Tuning a nanobody against a Sphingobacterium response regulator

An asparagine sits in a loop just ahead of a helix bearing leucines, a phenylalanine and an aspartate. It marks the site considered here on the target, a response regulator transcription factor from Sphingobacterium.

The target sequence is: MEKVNIAIISNVRKLRCAYRILFDQDAQSPARIVLEGPSIETFGGKIDSLGKIDFLFLDYRLVLNNTALFFSLLNDYFPRTPIFLIVDKQHFKEAQRCTNYIKAFLSTDLHPAQLFSSIRETAKCHSYF

The starting binder, a nanobody, is: QVQLQESGGGLVQPGGSLRLSCAASGSDFYEMPHGWYRQAPGKQRELVAAIPLRRFKYYADSVKGRFTISRDNAKNTVYLQMNSLKPEDTAVYYCTALSLSTTEAYWGQGTQVTVSS

Predicted complex (target, then binder):
């Protein structure tokens, strides 16, 4: 089983740390965090020198103020990369405006086993082509 | 902290051209993605074109091949060249920019484009 490489963009450090701990401490983890930061700006012009990024975990807080422009920017940095939008239950309705730009929503309450299963399913479909 | 001022709107006949300008003032212009939205009466605001920071400009399908977005960093200005204009391009056009560090969105006041015989 080859682990998928995940980039995470969130202005909430505690959230980024939680995902890193989850993937690092579980031997059944299908993924690893290879890139993380509070904004796309953290990555700068160095994105091309980084290894392959399979999925992008994106914090909903970053995209609500100018949604379409932000996703066009993400496409410039991560072309054709599936995006999972991290959102809590309280803000799910507000985040619905992002539906057509993303692969799926990730609830902050999602059980680790369900998260791992979702990653594995997406990796099968994405890696084929 | 960033102020955006559009210009270049007006009335034009179908098939005509206009060039919109978006002059930015403030200390953070460079290294910001910019875009143009438009809003026709009774419709939702839509992103028409965007110039991100690296290589992939964005265009809505309805304007591809007709509109070109460009940036002049020396003048702190973003342009939207609109060719082969159609009546359905009639809208208020808004320049916008996004701060990557604060996620703050900046908007101009809008400029009216009217395409009519």
């Amino acid at each position: 089983m080859e682990k998928v490489n995940i980039a995470i963009i969130s202005n909430v450090r505690k959230l980024r740390c939680a995902y890193r701990i989850l993937f690092d401490q579980d031997a059944q983890s299908p993924a690893r965090i290879v890139l993380e930061g509070p904004s796309i700006e953290t990555f700068g012009g160095k994105i091309d020198s980084l290894g392959k990024i399979d999925f992008l975990f994106l914090d909903y807080r970053l995209v609500l103020n100018n949604t379409a422009l932000f996703f066009s920017l993400l496409n410039d940095y991560f072309p054709r990369t599936p995006i999972f939008l991290i959102v809590d239950k309280q803000h799910f309705k507000e985040a619905q405006r992002c539906t057509n730009y993303i692969k799926a929503f990730l609830s902050t309450d999602l059980h680790p086993a369900q998260l791992f299963s979702s990653i594995r399913e997406t990796a099968k479909c994405h890696s084929y082509f | 902290q960033v102020q955006l001022q559009e210009s270049g709107g007006g009335l034009v006949q179908p098939g005509g051209s206009l060039r919109l300008s978006c002059a930015a003032s403030g200390s953070d212009f460079y290294e910001m993605p910019h875009g143009w939205y438009r809003q026709a009466p009774g419709k939702q605001r839509e992103l028409v074109a965007a110039i991100p920071l690296r290589r992939f400009k964005y265009y809505a399908d309805s304007v591809k091949g007709r509109f070109t977005i460009s940036r002049d960093n020396a003048k702190n200005t973003v342009y939207l060249q609109m060719n082969s204009l159609k009546p359905e391009d009639t809208a208020v056009y808004y320049c916008t920019a996004l701060s990557l560090s604060t996620t703050e969105a900046y908007w101009g006041q809008g400029t009216q484009v009217t395409v009519s015989s």

Every structure and outcome here is a computer prediction, with nothing measured in a lab. Residues are numbered sequentially along each chain, not by an antibody scheme. Each variant makes replacements in the best binder so far, the baseline, and is compared with it.

The binder's Pro52, in CDR2, rests against target Leu73 and Asp76. Is Pro52Thr a gain-of-affinity replacement? No, predicted affinity is about the same, and proline stays. Threonine adds a hydrogen bond to Asp76, but neighboring binder residues lose backbone bonds to it, perhaps cancelling the benefit.

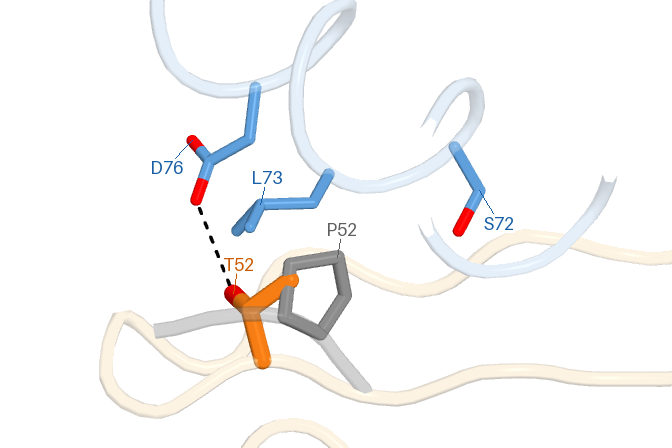
Pro52Thr beside target Ser72, Leu73 and Asp76, with the old side chain gray, the new one orange and target residues blue. Dashes in these pictures mark polar contacts in a single prediction; the description keeps to bonds found in a majority of the models.

In CDR3, Leu100 touches target Glu41 and Leu73. Where does Leu100Ile belong: stronger binder, weaker binder or no change? Stronger, by prediction, and it becomes the baseline. Isoleucine keeps both contacts and reaches target Ile40, suggesting that its branching suits this hydrophobic patch.

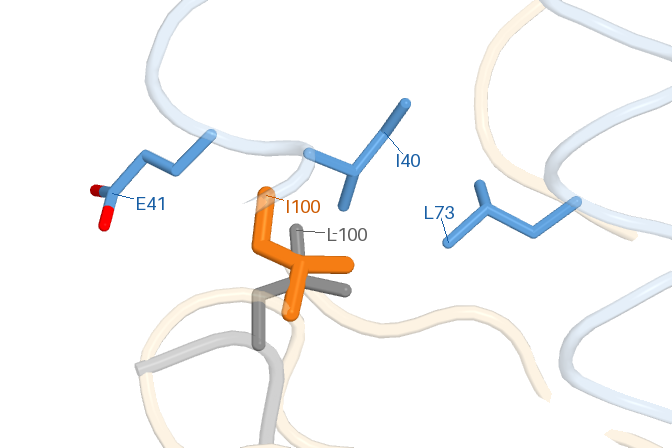
Leu100Ile with target Ile40, Glu41 and Leu73.

Further along CDR3, Thr103 contacts target Leu62 and Asn65, while Ala105 touches Asn65 and Asn66. With Thr103Ser and Ala105Ser, would binding suffer? No, predicted binding improves, and both are carried forward. Ser103 only grazes the target, whereas Ser105 hydrogen-bonds to Asn66. That bond may help, though neither replacement is tested alone.

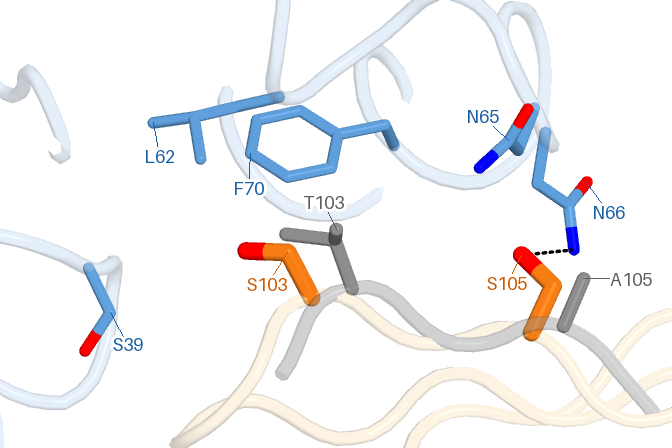
Thr103Ser and Ala105Ser with target Leu62, Asn65 and Asn66.

Thr96, at the base of CDR3, also hydrogen-bonds to target Asn66. Does Thr96Asn raise affinity? No, predicted affinity falls sharply. Asparagine keeps the bond, but the binder's framework loses two contacts: Trp107 with Asn66, and Tyr37 with the backbone of target Ala68. The longer side chain may unsettle its neighbors.

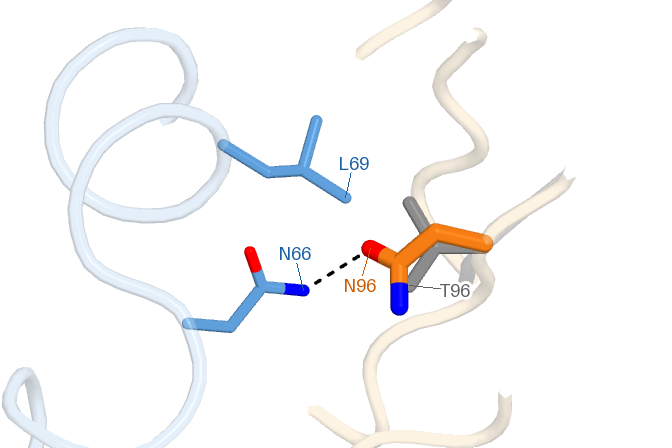
Thr96Asn with target Asn66 and Leu69.

In CDR1, Pro33 lies against target Leu73. Does Pro33Ala make a stronger binder, a weaker one or neither? A stronger one, as computed, and this is the new baseline. Alanine still touches Leu73, while binder Leu98 and Ile100 regain contact with target Leu69 and Leu73, respectively. A smaller residue may let CDR3 settle closer.

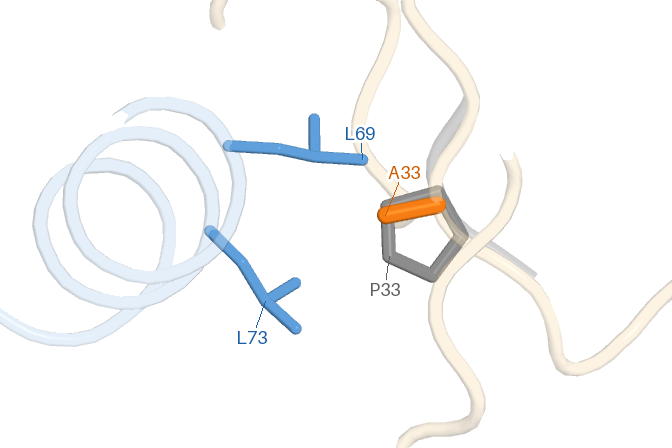
Pro33Ala with target Leu69 and Leu73.

Leu98 in CDR3 sits on target Leu69 and Phe70. Would Leu98Ile hurt binding? No, predicted binding holds steady, so leucine stays. Isoleucine keeps both contacts and adds target Asn66, apparently doing the same hydrophobic job.

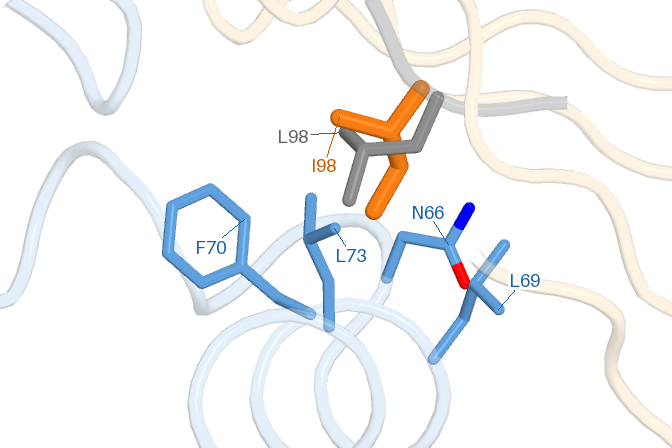
Leu98Ile with target Asn66, Leu69 and Phe70.

Arg54 in CDR2 forms a salt bridge with target Asp48 and touches Asp76 and Tyr77, while binder Leu98 covers Leu69 and Phe70. Do Arg54Ile and Leu98Asp together gain affinity? No, the prediction is far worse, and the binder can no longer be placed reliably. Removing a salt bridge and putting charge against hydrophobic residues could each contribute.

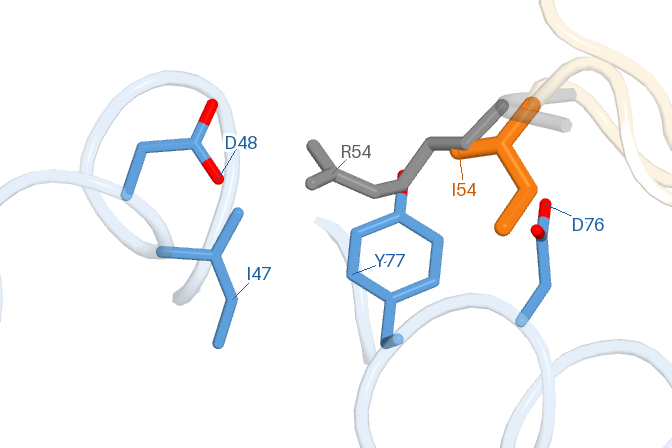
Arg54Ile, laid onto the baseline's pose, with target Asp48, Asp76 and Tyr77.

Gly35 in CDR1 scarcely reaches target Leu69, and binder Ser105 bonds to Asn66. How would you sort Gly35Ala with Ser105Thr: stronger, weaker or unchanged? Much weaker, in the prediction. Ala35 now meets Leu69, and Thr105 keeps the bond while adding target Asn65. These contacts do not explain the drop, though crowding at either position is possible.

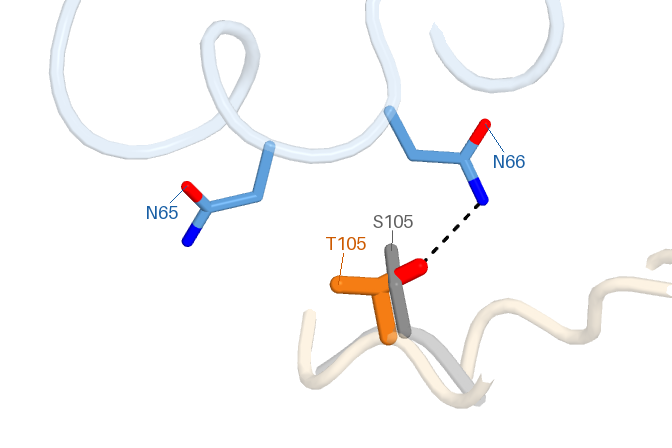
Ser105Thr with target Asn65 and Asn66.

In CDR2, Arg54 pairs with target Asp48, and Tyr58 brushes target Ser72. Would binding suffer with Arg54Tyr and Tyr58Gln? Yes, it is predicted to weaken. Gln58 gains hydrogen bonds to Ser72, but Tyr54 touches only target Tyr77. Losing the salt bridge and some contact with target Asp76 may outweigh the new bonds.

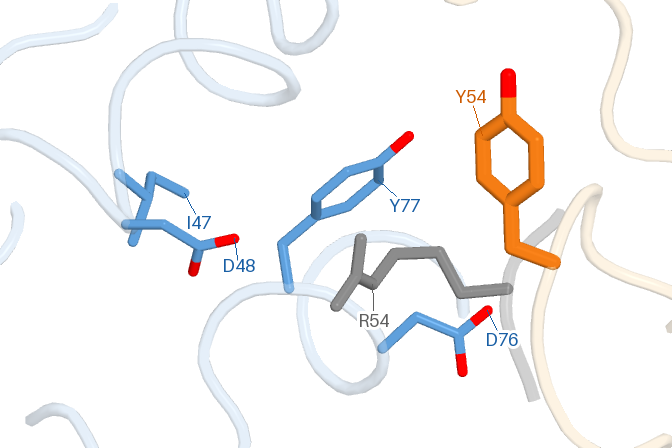
Arg54Tyr with target Asp48, Asp76 and Tyr77.

Ser101 in CDR3 touches target Glu41 and bonds through its backbone to Ser39. Does Ser101Lys improve affinity? No, modelled affinity is essentially unchanged, and serine stays. Lysine makes the same contacts and forms no salt bridge with Glu41, so its charge seems to add little.

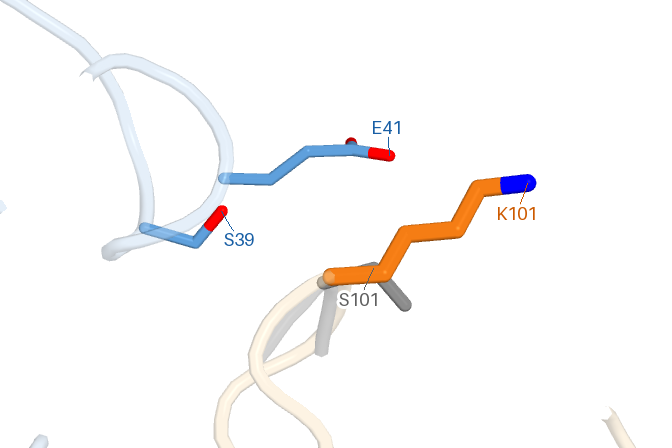
Ser101Lys with target Ser39 and Glu41.

The binder's Ser105 offers its hydroxyl to target Asn66. Is Ser105Val stronger, weaker or no different? Predicted binding is much weaker. Valine lies against target Asn65 and Asn66 without the hydrogen bond. Since the threonine variant keeps that bond and also fares badly, branching may matter as well as polarity.

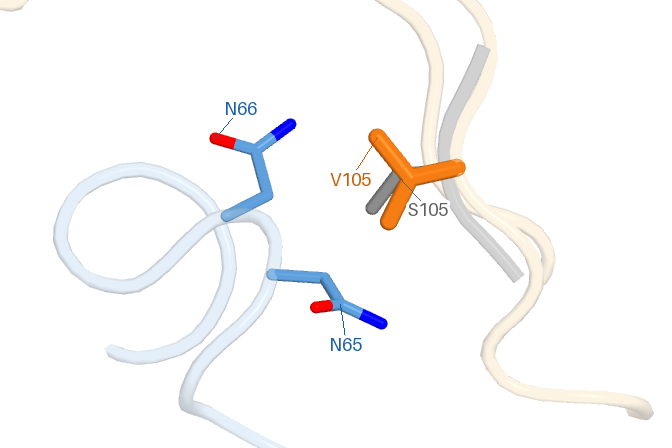
Ser105Val with target Asn65 and Asn66.

Return to binder Leu98, on target Leu69 and Phe70. Would Leu98Tyr cost any binding? Yes, computed binding declines. Tyrosine trades Leu69 for target Leu73, and binder Ile100 and Ser101 lose backbone bonds to Glu41 and Ser39, respectively. The large ring probably displaces the loop.

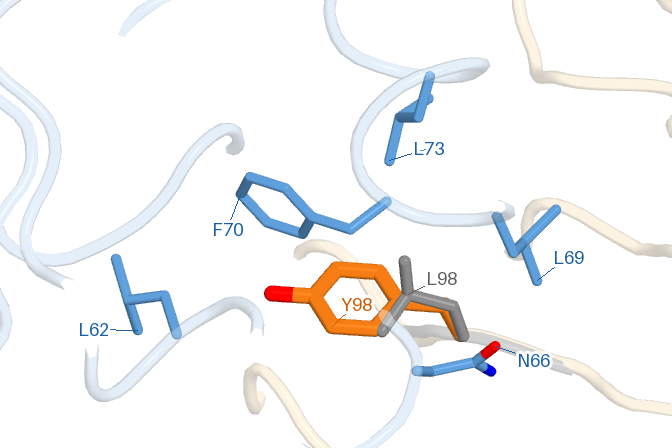
Leu98Tyr with target Leu69, Phe70 and Leu73.

Binder Arg54 and Ser105 hold target Asp48 and Asn66, respectively. Is Arg54Gly with Ser105Tyr a gain in affinity? No, it is a large predicted loss, with no dependable binding arrangement. Glycine cannot form the salt bridge and tyrosine may be too bulky beside Asn66, but their effects cannot be separated.

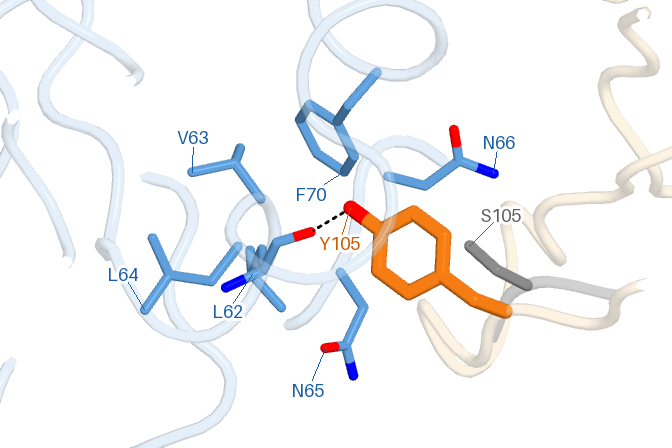
Ser105Tyr with target Leu62, Asn65, Asn66 and Phe70.

Binder Ile100 touches target Leu73 and makes backbone bonds to Ser39 and Glu41, while Arg54 pairs with Asp48. Which bin fits Arg54Lys with Ile100Phe: stronger, weaker or unchanged? Weaker, by prediction. Lys54 finds no stable partner despite its charge, CDR2 loses backbone bonds to target Asp76, and Phe100 gains target Ile40 but loses Glu41. Either replacement could be responsible.

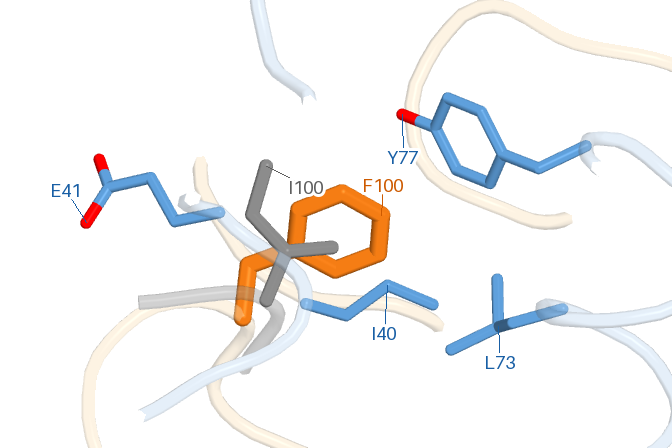
Ile100Phe with target Ile40, Glu41 and Leu73.

The binder's Thr96 hydrogen-bonds to target Asn66. If Thr96Ile is made, does binding suffer? Yes, predicted binding suffers greatly. Isoleucine touches Asn66 and Leu69 but cannot make the bond. As with asparagine, binder Tyr37 and Trp107 lose contacts, suggesting there is little room beyond threonine's size.

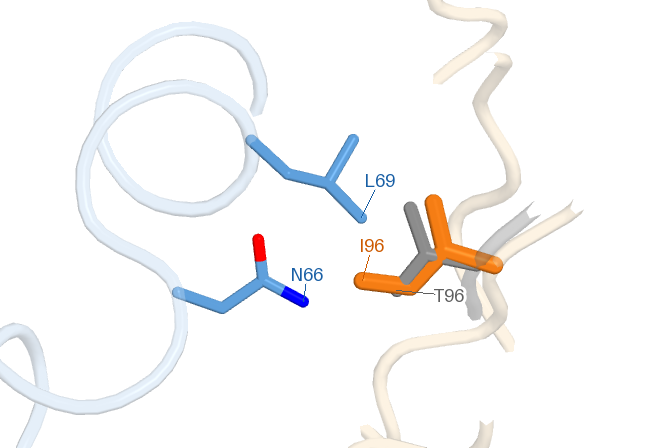
Thr96Ile with target Asn66 and Leu69.

Binder Ile100 and Ser101 both contact target Ser39 and Glu41. Do Ile100Val and Ser101Arg increase affinity? No, expected affinity stays level, and neither is kept. The backbone bonds survive and valine still reaches target Leu73, which may explain the tolerance.

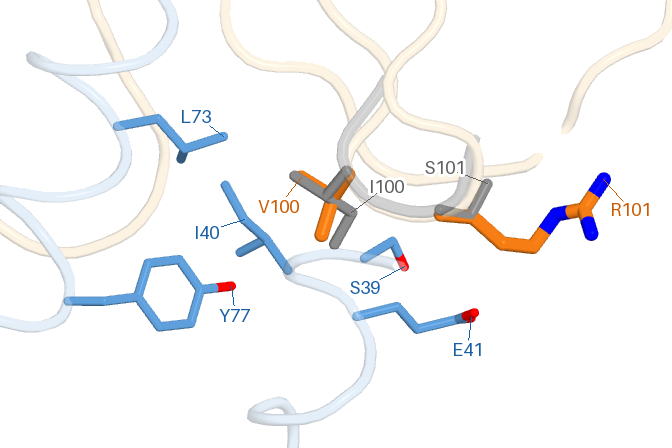
Ile100Val and Ser101Arg with target Ser39, Ile40, Glu41 and Leu73.

Consider again binder Leu98, against target Leu69 and Phe70. Does Leu98Gln sort as stronger, weaker or the same? Far weaker, as modelled. Glutamine touches the same residues, but its polar amide probably suits them poorly, and binder Ser105 loses its bond to Asn66.

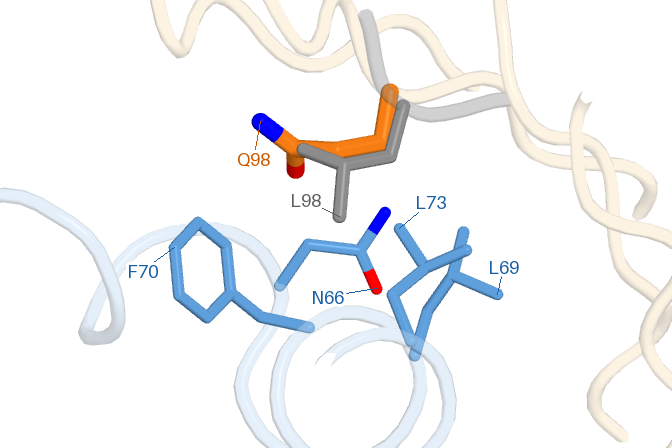
Leu98Gln with target Asn66, Leu69 and Phe70.

Ala50 in CDR2 lies just within reach of target Leu69 and Ser72. Would Ala50Leu harm binding? Yes, predicted binding drops. Leucine presses on target Ala68 and Leu69, while binder Tyr37 loses its bonds to Asn66 and Ala68, as though the added bulk pushes it aside.

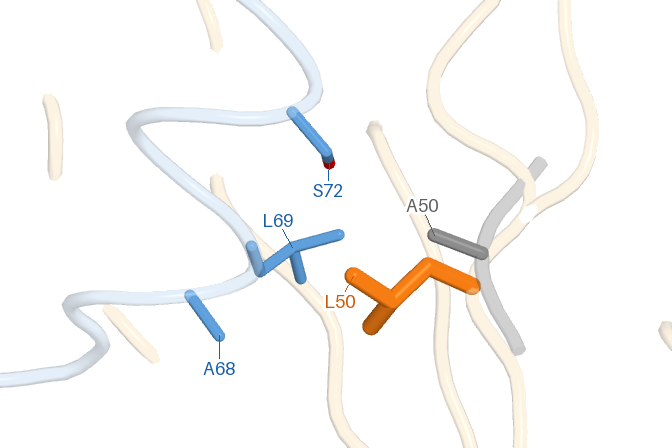
Ala50Leu with target Ala68, Leu69 and Ser72.

The best design overall carries Pro33Ala, Leu100Ile, Thr103Ser and Ala105Ser. Its interface is confidently modelled, and it is predicted to bind far better than the start.

Its sequence is: QVQLQESGGGLVQPGGSLRLSCAASGSDFYEMAHGWYRQAPGKQRELVAAIPLRRFKYYADSVKGRFTISRDNAKNTVYLQMNSLKPEDTAVYYCTALSISTSESYWGQGTQVTVSS

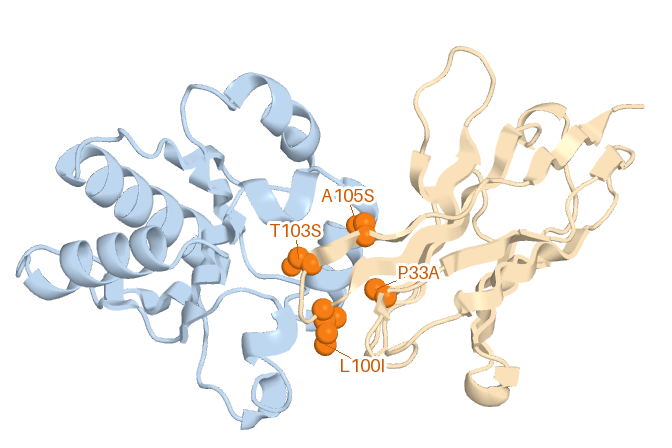
The final complex, with the target pale blue, the binder pale orange and side chains that differ from the start as orange spheres.

Against this target, the predictions favor small hydroxyl side chains around its Asn66: threonine at binder position 96 and serine at 105, supported by framework Tyr37 and Trp107. Over target Leu69, Phe70 and Leu73 they favor modest aliphatic groups, with alanine at binder position 33, leucine or isoleucine at 98, and isoleucine or perhaps valine at 100. Position 101 bonds through its backbone and tolerates long, positive side chains.

In CDR2, the predictions favor keeping the backbone bonds to target Asp76 and the arginine at 54 facing target Asp48, although that arginine is never replaced alone. They disfavor polar or aromatic residues at binder position 98 and extra bulk at 50, 96 or 105, where a larger side chain tends to cost existing hydrogen bonds.